Target: DUF4219 domain-containing protein from Acer, possibly a single domain of it: MSGNGGNGGGHEGASSTRPPLLTGLNYSQWKGKMESYICQIHDRAWMAVEDGYDLPMMTPASGGEDVLKPKAQWNAQEFEASKWNRKAMHAIMCAMDENQYKLIQNTQIAKVAWDILQVAHEGTEVVKESKLQVLLNSI

Starting minibinder: NEEEEEEKEEEIRRLRNRQFTLLNKIFMLDIAIERLEEKLEELIKNGDGSSADEIASIKIDIIAKIVLKEFYQKRLEKVMKKLAEVESQ

All structures and changes in binding described here were predicted by computation, and none was measured.

## Mutant 1: F71W

F71W was predicted to be severely damaging relative to the starting design, the initial reference. On the binder's second helix, F71 had rested against target G52, I109, K111 and V112. Tryptophan reached Y53 but lost V112, and nearby binder R75 lost its hydrogen bond to the backbone of target D51. The larger indole ring probably fitted this site poorly and disturbed its neighbor.

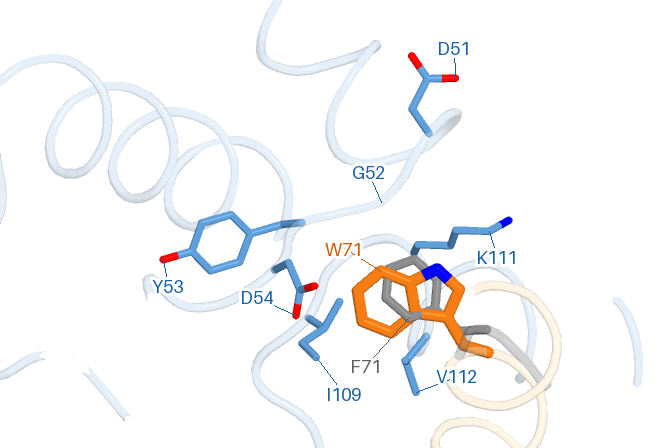
F71W near target G52, Y53, I109, K111 and V112, with the old side chain in gray, the new one in orange and target residues in blue. Each close-up shows one of several predicted models, with close polar atoms joined by dashes; the text goes by what most predictions agree on, which may be fewer bonds.

## Mutant 2: F20Y+L68I+E70D

This combination was predicted to be tolerated, with no clear gain. On the first helix, Y20 kept the contact with target E65 and added G64. On the second, I68 touched target V112 as leucine had, and D70 met target V127 where glutamate had lacked a stable partner. The conservative exchanges apparently preserved the fit, and the reference was unchanged.

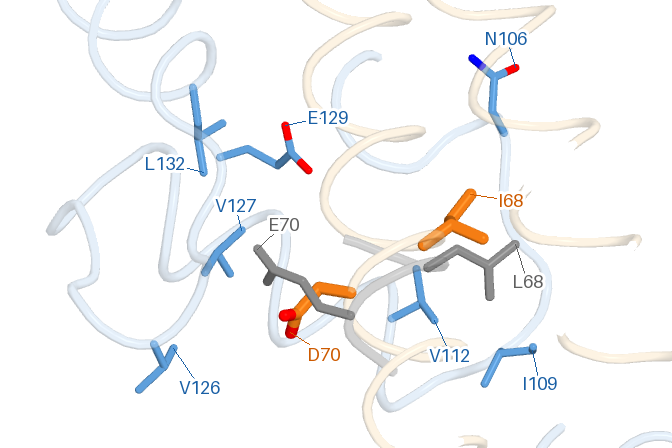
L68I and E70D beside target I109, V112, V127 and E129.

## Mutant 3: D61E+V67A+Y72R

D61E+V67A+Y72R was predicted to be highly damaging. No reliable binding arrangement emerged, so the new contacts could not be assessed. In the reference, D61 and Y72 only grazed target N106 and I109, respectively, whereas V67 sat against target V112, D115 and I116. Removing nonpolar bulk from that well-packed position is a plausible cause, although it was not tested separately.

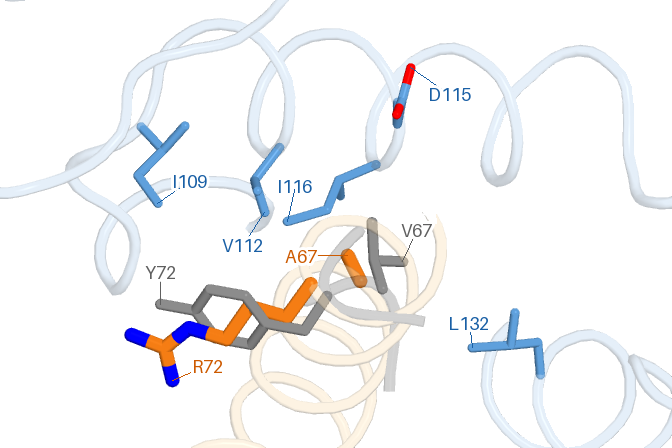
V67A and Y72R, superimposed on the reference pose, near target I109, V112, D115 and I116.

## Mutant 4: I60V

For I60V, the prediction was a tolerated, essentially neutral change. Valine, one carbon smaller, retained the second helix's hydrophobic contact with target L103 but no longer reached K102. That second contact therefore seemed to contribute little. The starting design remained the reference.

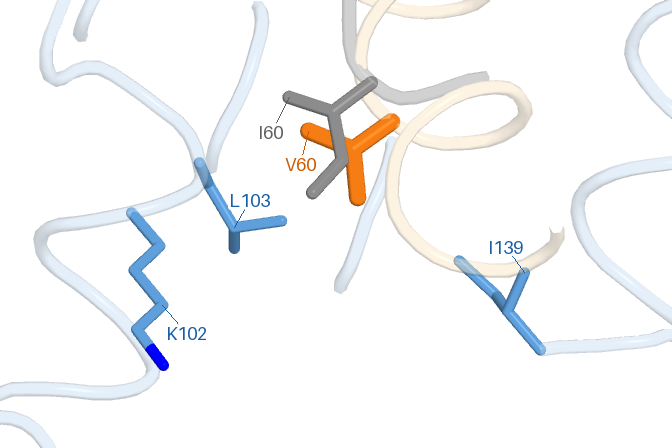
I60V next to target K102, L103 and I139.

## Mutant 5: T21R+I62L+R75Y

Together, these mutations were predicted to be strongly damaging. Binder R75 had formed a salt bridge with target D54 and a hydrogen bond to the D51 backbone; uncharged tyrosine found no lasting contact. R21 likewise lost the hydrogen bond and packing that threonine had made with target D66, while L62 still met target L135. The loss of polar links at two sites offered a likely explanation, but their shares could not be separated.

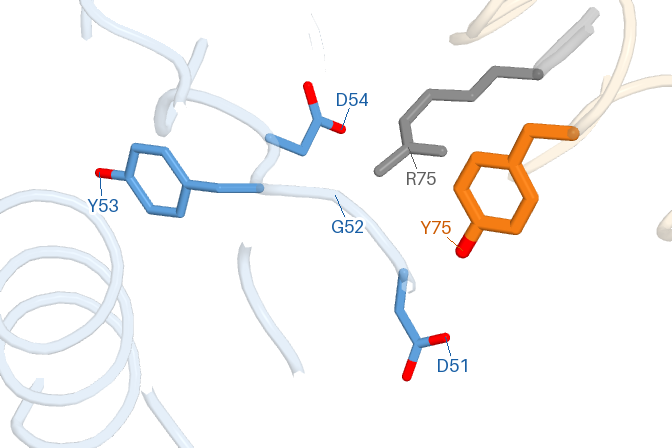
R75Y beside the target loop around D51, G52, Y53 and D54.

## Mutant 6: V67F

V67F alone was predicted to be damaging. Phenylalanine kept target D115 and I116 and extended to V119 and L132, but gave up V112. Binder L68 also lost target V112, and binder I60 lost target L103. Despite new contacts elsewhere, the ring probably took up too much room for the helix to lie as before.

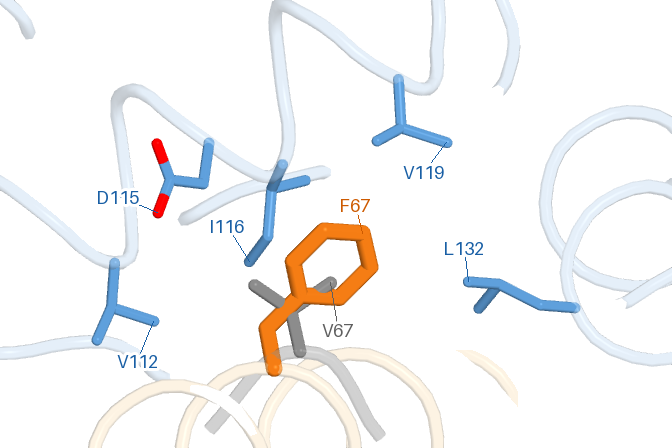
V67F among target V112, D115, I116, V119 and L132.

## Mutant 7: A64Q

A64Q was predicted to be advantageous. Alanine, on the second helix, had made only marginal contact with target V112 and I116. Glutamine packed against I116 and hydrogen-bonded to the backbone of target L103. Its length and terminal amide appeared to suit a gap bordered by both a hydrophobic side chain and an accessible backbone group. This mutant became the reference.

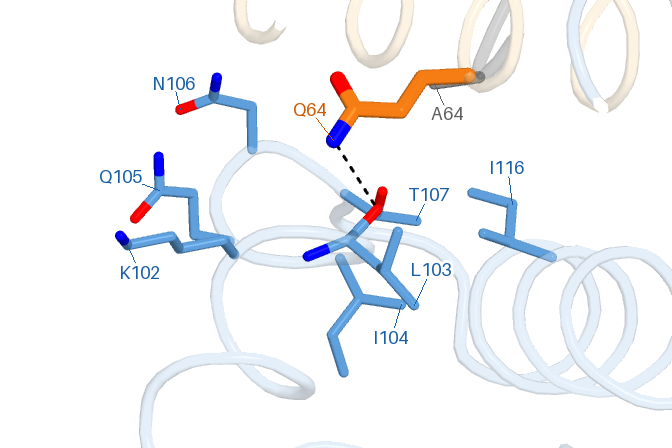
A64Q near target L103, I104, N106 and I116.

## Mutant 8: N17G+E37Q+F71Y

Against the new reference, N17G+E37Q+F71Y was predicted to be tolerated, without improvement. On the first helix, G17 lost the hydrogen bond to target T59, and Q37 lost the salt bridge to target K131. Y71 preserved the ring's packing on target I109, K111 and V112, added G52, and hydrogen-bonded to the Y53 backbone. Gains and losses may have cancelled, or each may have been small. The mutations were not retained.

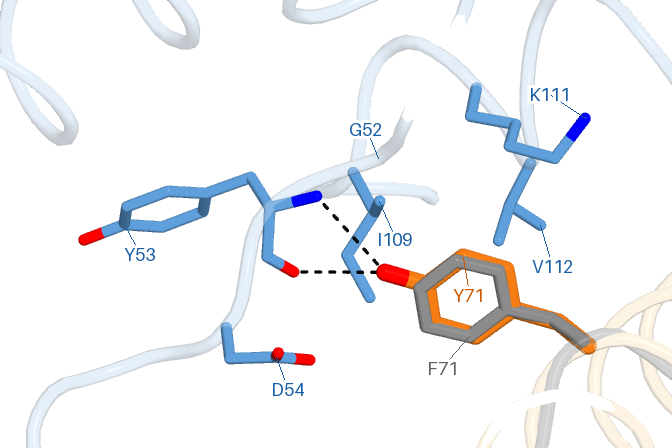
F71Y with target G52, Y53, I109, K111 and V112.

## Mutant 9: R18H+Q64H+L68F

Substantial harm was expected here: R18H+Q64H+L68F was predicted to be very damaging. H18, on the first helix, lost arginine's salt bridge to target D54. However, H64 kept the hydrogen bond to target L103 and the packing on I116, adding I104, and F68 still touched target V112. The lost charge pair or crowding by the new rings may have contributed, but the contacts did not fully explain the size of the effect.

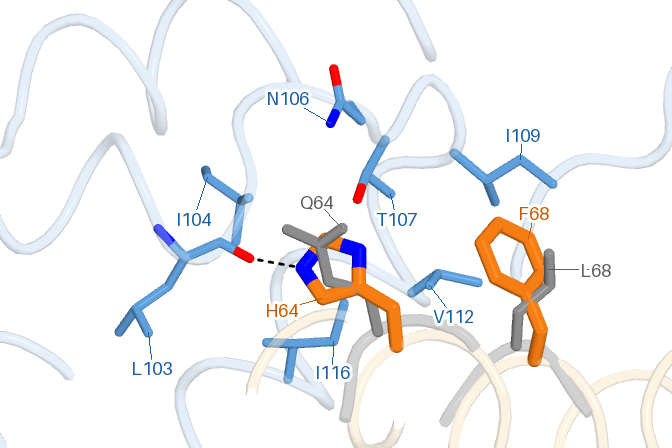
Q64H and L68F facing target L103, I104, V112 and I116.

## Mutant 10: I33V+I66V+F71M

The prediction for I33V+I66V+F71M was also severely damaging. Binder I66 had packed on target K131 and L132, and binder I33 had brushed K131; neither valine held a stable contact. Methionine at 71 retained target K111 but lost I109 and V112. Shorter side chains and the replacement of a flat ring by a flexible chain probably left the hydrophobic interface underfilled.

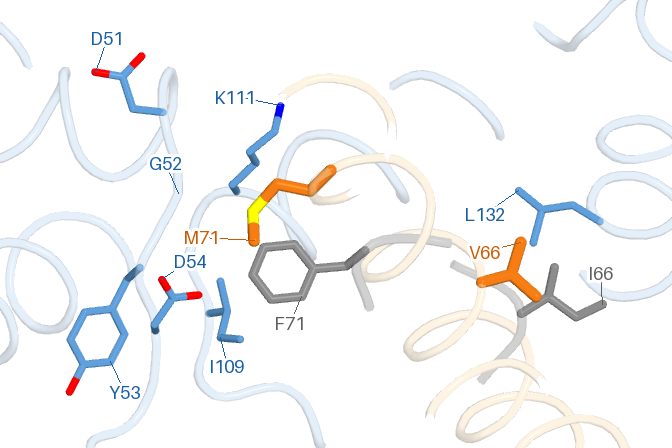
F71M and I66V with target I109, K111 and L132.

## Mutant 11: T21K+E37W+I63L

This set was predicted to be tolerated and left the reference in place. K21 replaced threonine's backbone hydrogen bond to target D66 with a salt bridge. W37 gave up the salt bridge to target K131 but packed on it and on L135. On the second helix, L63 kept target L136 while trading L132 and L135 for I116 and V119. This broad hydrophobic patch seemed to accept either isomer.

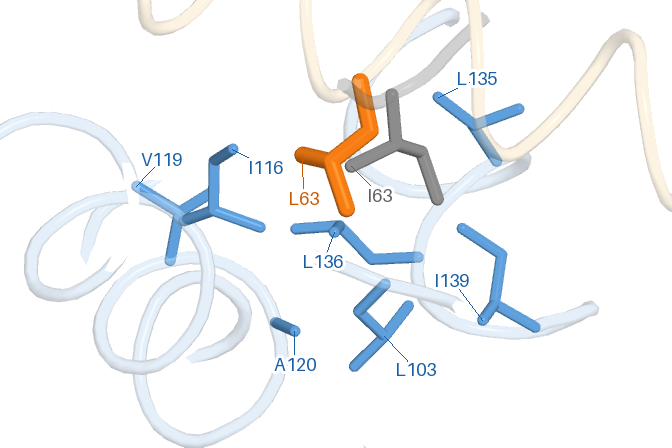
I63L among target I116, V119, L135 and L136.

## Mutant 12: Q64M+V67R+R75W

Q64M+V67R+R75W was predicted to be profoundly damaging. The complex could not be modelled with confidence. Methionine lacked the amide that had bonded to target L103, arginine introduced a long, charged chain where valine had packed on target D115 and I116, and tryptophan could not form a salt bridge with target D54. Any of these changes might have undermined the interface.

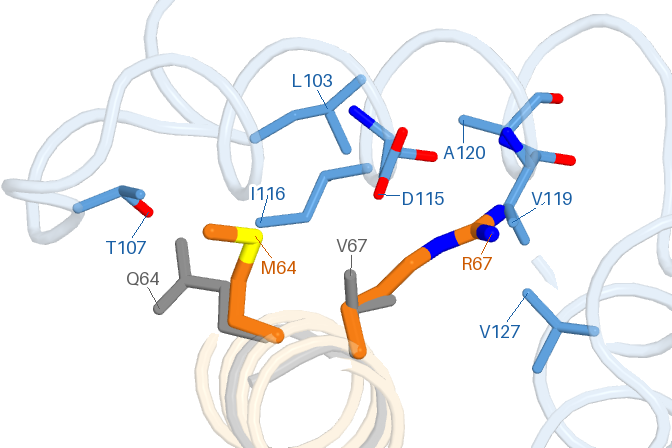
Q64M and V67R, overlaid on the reference pose, near target L103, D115, I116 and V119.

## Mutant 13: E70R

The charge reversal E70R was predicted to be tolerated but brought no clear benefit. Binder E70 had lain close to the similarly charged target E129. Arginine formed a salt bridge with it and touched V126, while binder I66 and L68 lost target K131 and V112, respectively. Those losses, or screening of the charges by water, may have offset the better pairing. The reference kept glutamate.

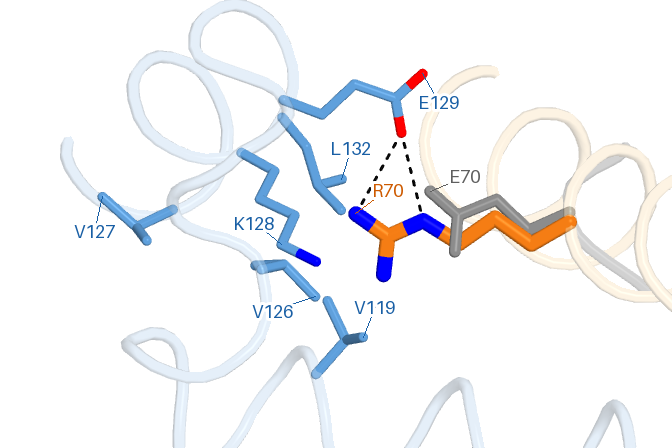
E70R near target V126, V127, K128 and E129.

## Mutant 14: K25A+I60Y+I63L

Little change was expected from K25A+I60Y+I63L, which was predicted to be tolerated and was not carried forward. A25 lost only a faint contact with target M57. Y60 kept target L103 and also reached K102 and I139, suggesting room for a ring there. L63 again exchanged target L132 and L135 for I116 while holding L136, consistent with rearranged packing of similar quality.

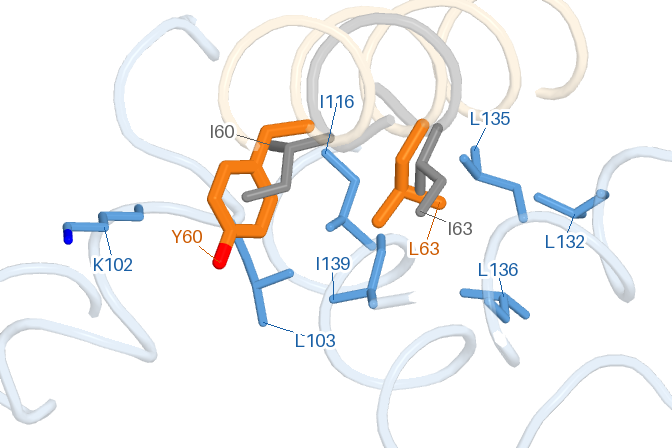
I63L and I60Y with target K102, L103, I116, L136 and I139.

## Mutant 15: F20Y+I60V+V67L

F20Y+I60V+V67L was predicted to be strongly damaging. Y20 lost contact with target G64 and E65, while V60 kept target L103. L67 retained target I116 but moved from D115 to L132, and binder L68 lost target V112, as it had with V67F. Because F20Y and I60V had appeared in tolerated mutants of the earlier reference, suspicion fell on the larger residue at 67, although it was not isolated here.

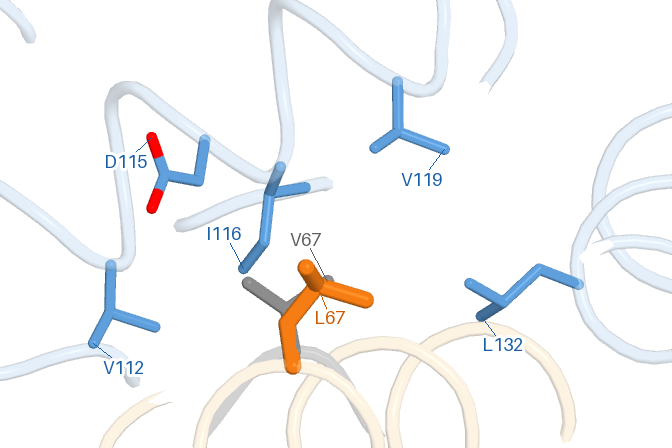
V67L among target V112, D115, I116 and L132.

## Mutant 16: F20R

Introducing F20R was predicted to be tolerated, with binding about level with the reference. Arginine kept the contact with target E65 but lost G64, and formed no salt bridge despite its opposite charge to the glutamate. An aromatic ring thus seemed unnecessary against this loop. The mutation was not kept.

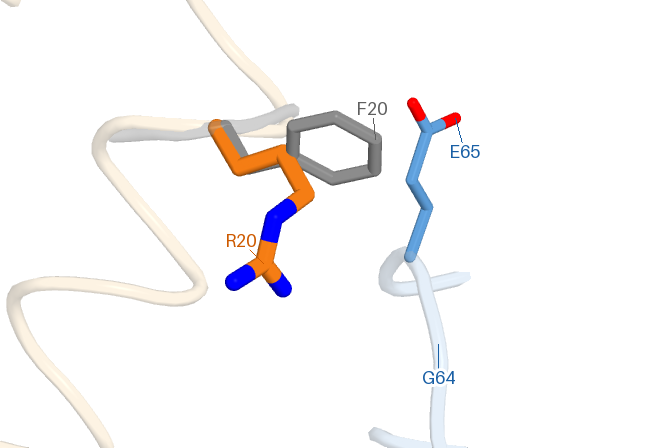
F20R beside target G64 and E65.

## Mutant 17: F20L

F20L was likewise predicted to be tolerated and neutral. Leucine touched target G64 and E65 just as phenylalanine had, supporting the inference that this contact depended little on side-chain shape. The A64Q design remained the reference.

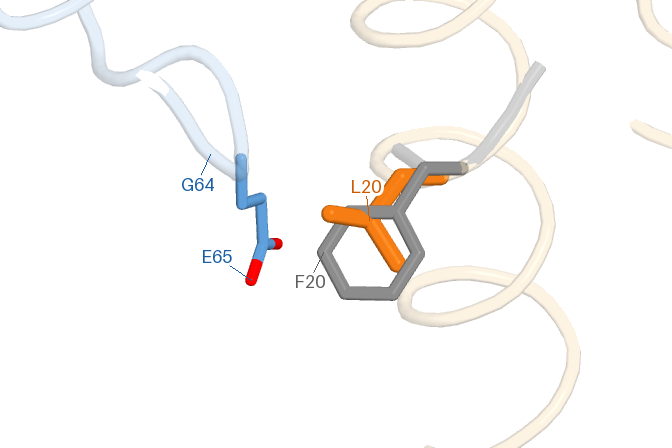
F20L beside target G64 and E65.

## Mutant 18: R14I+N17S+F20I

These first-helix mutations were predicted to be jointly advantageous. N17 had hydrogen-bonded to target T59; S17 packed on T59 and hydrogen-bonded to the backbones of target G64 and D66 and to the D66 side chain. I14 grazed target T59, where arginine had had no steady partner, and I20 kept only a light contact with target E65. Binder R13 gained a hydrogen bond to the target P60 backbone. The small hydroxyl side chain may have let the loop settle closer, but no mutation could be credited alone. All three entered the reference.

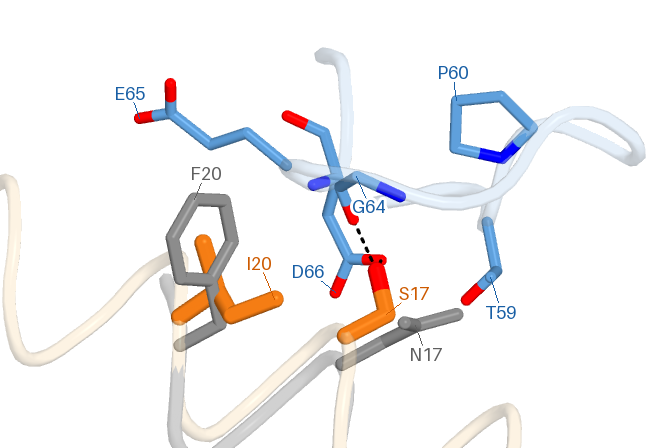
N17S and F20I against target T59, P60, G64, E65 and D66.

## Mutant 19: S17G+Q19K+F71Y

S17G+Q19K+F71Y was predicted to be tolerated, without a net gain, and was not adopted. G17 lost serine's hydrogen bonds to the target loop, and position 19 had no stable target contact before or after. Y71 kept the ring's packing, added target G52, and hydrogen-bonded to target D54 and the Y53 backbone. Tyrosine may have compensated for glycine, as was possible in mutant 8, or the serine bonds may have mattered less than their appearance suggested.

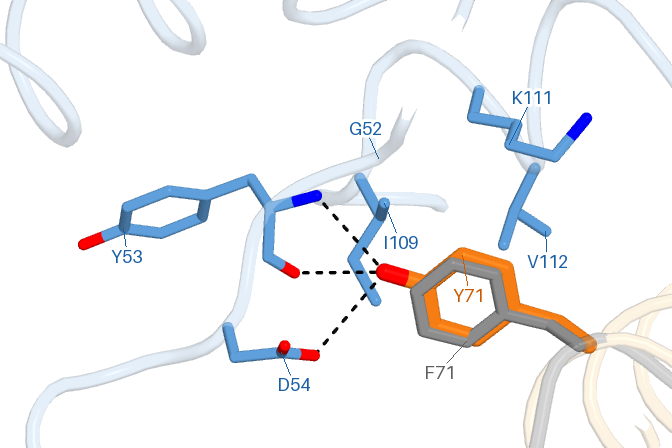
F71Y with target G52, Y53, D54, I109, K111 and V112.

## Final design and target preferences

The best design was mutant 18, carrying R14I+N17S+F20I+A64Q. Its interface was modelled with confidence, and it was predicted to bind far better than the starting design.

Final sequence: NEEEEEEKEEEIRILRSRQITLLNKIFMLDIAIERLEEKLEELIKNGDGSSADEIASIKIDIIQKIVLKEFYQKRLEKVMKKLAEVESQ

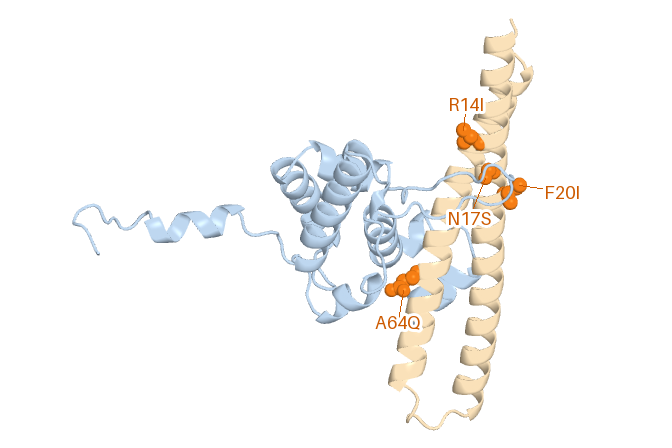
The final complex, with the target in pale blue, the binder in pale orange and side chains that differ from the start as orange spheres.

The predictions favored a closely fitted, largely hydrophobic second helix, with binder I62, I63 and I66 covering target L132, L135 and L136, and V67 and L68 meeting target I116 and V112. Position 67 appeared especially restrictive, since every mutant that replaced valine fared worse. Position 71 favored phenylalanine or tyrosine against target I109, K111 and V112. Position 60 accepted hydrophobic residues of varied size, and 63 accepted leucine.

Polar groups were favored where they met the target's backbone or acidic loops. Glutamine at 64, bonded to target L103, was the only individually demonstrated improvement in predicted binding. Arginine at 75 paired with target D51 and D54, and both mutants lacking it fared badly, though they carried other changes. On the first helix, the preferred set was I14, S17 and I20, with R13, S17, T21 and N24 bonding to the target loop from T59 to D66.

The predictions argued against tryptophan at 71 and phenylalanine at 67 and, less directly, against other replacements at 67, methionine at 71, shortening I66 or removing arginine from 18 or 75. Varying position 20 alone or reversing the charge at 70 offered little predicted benefit.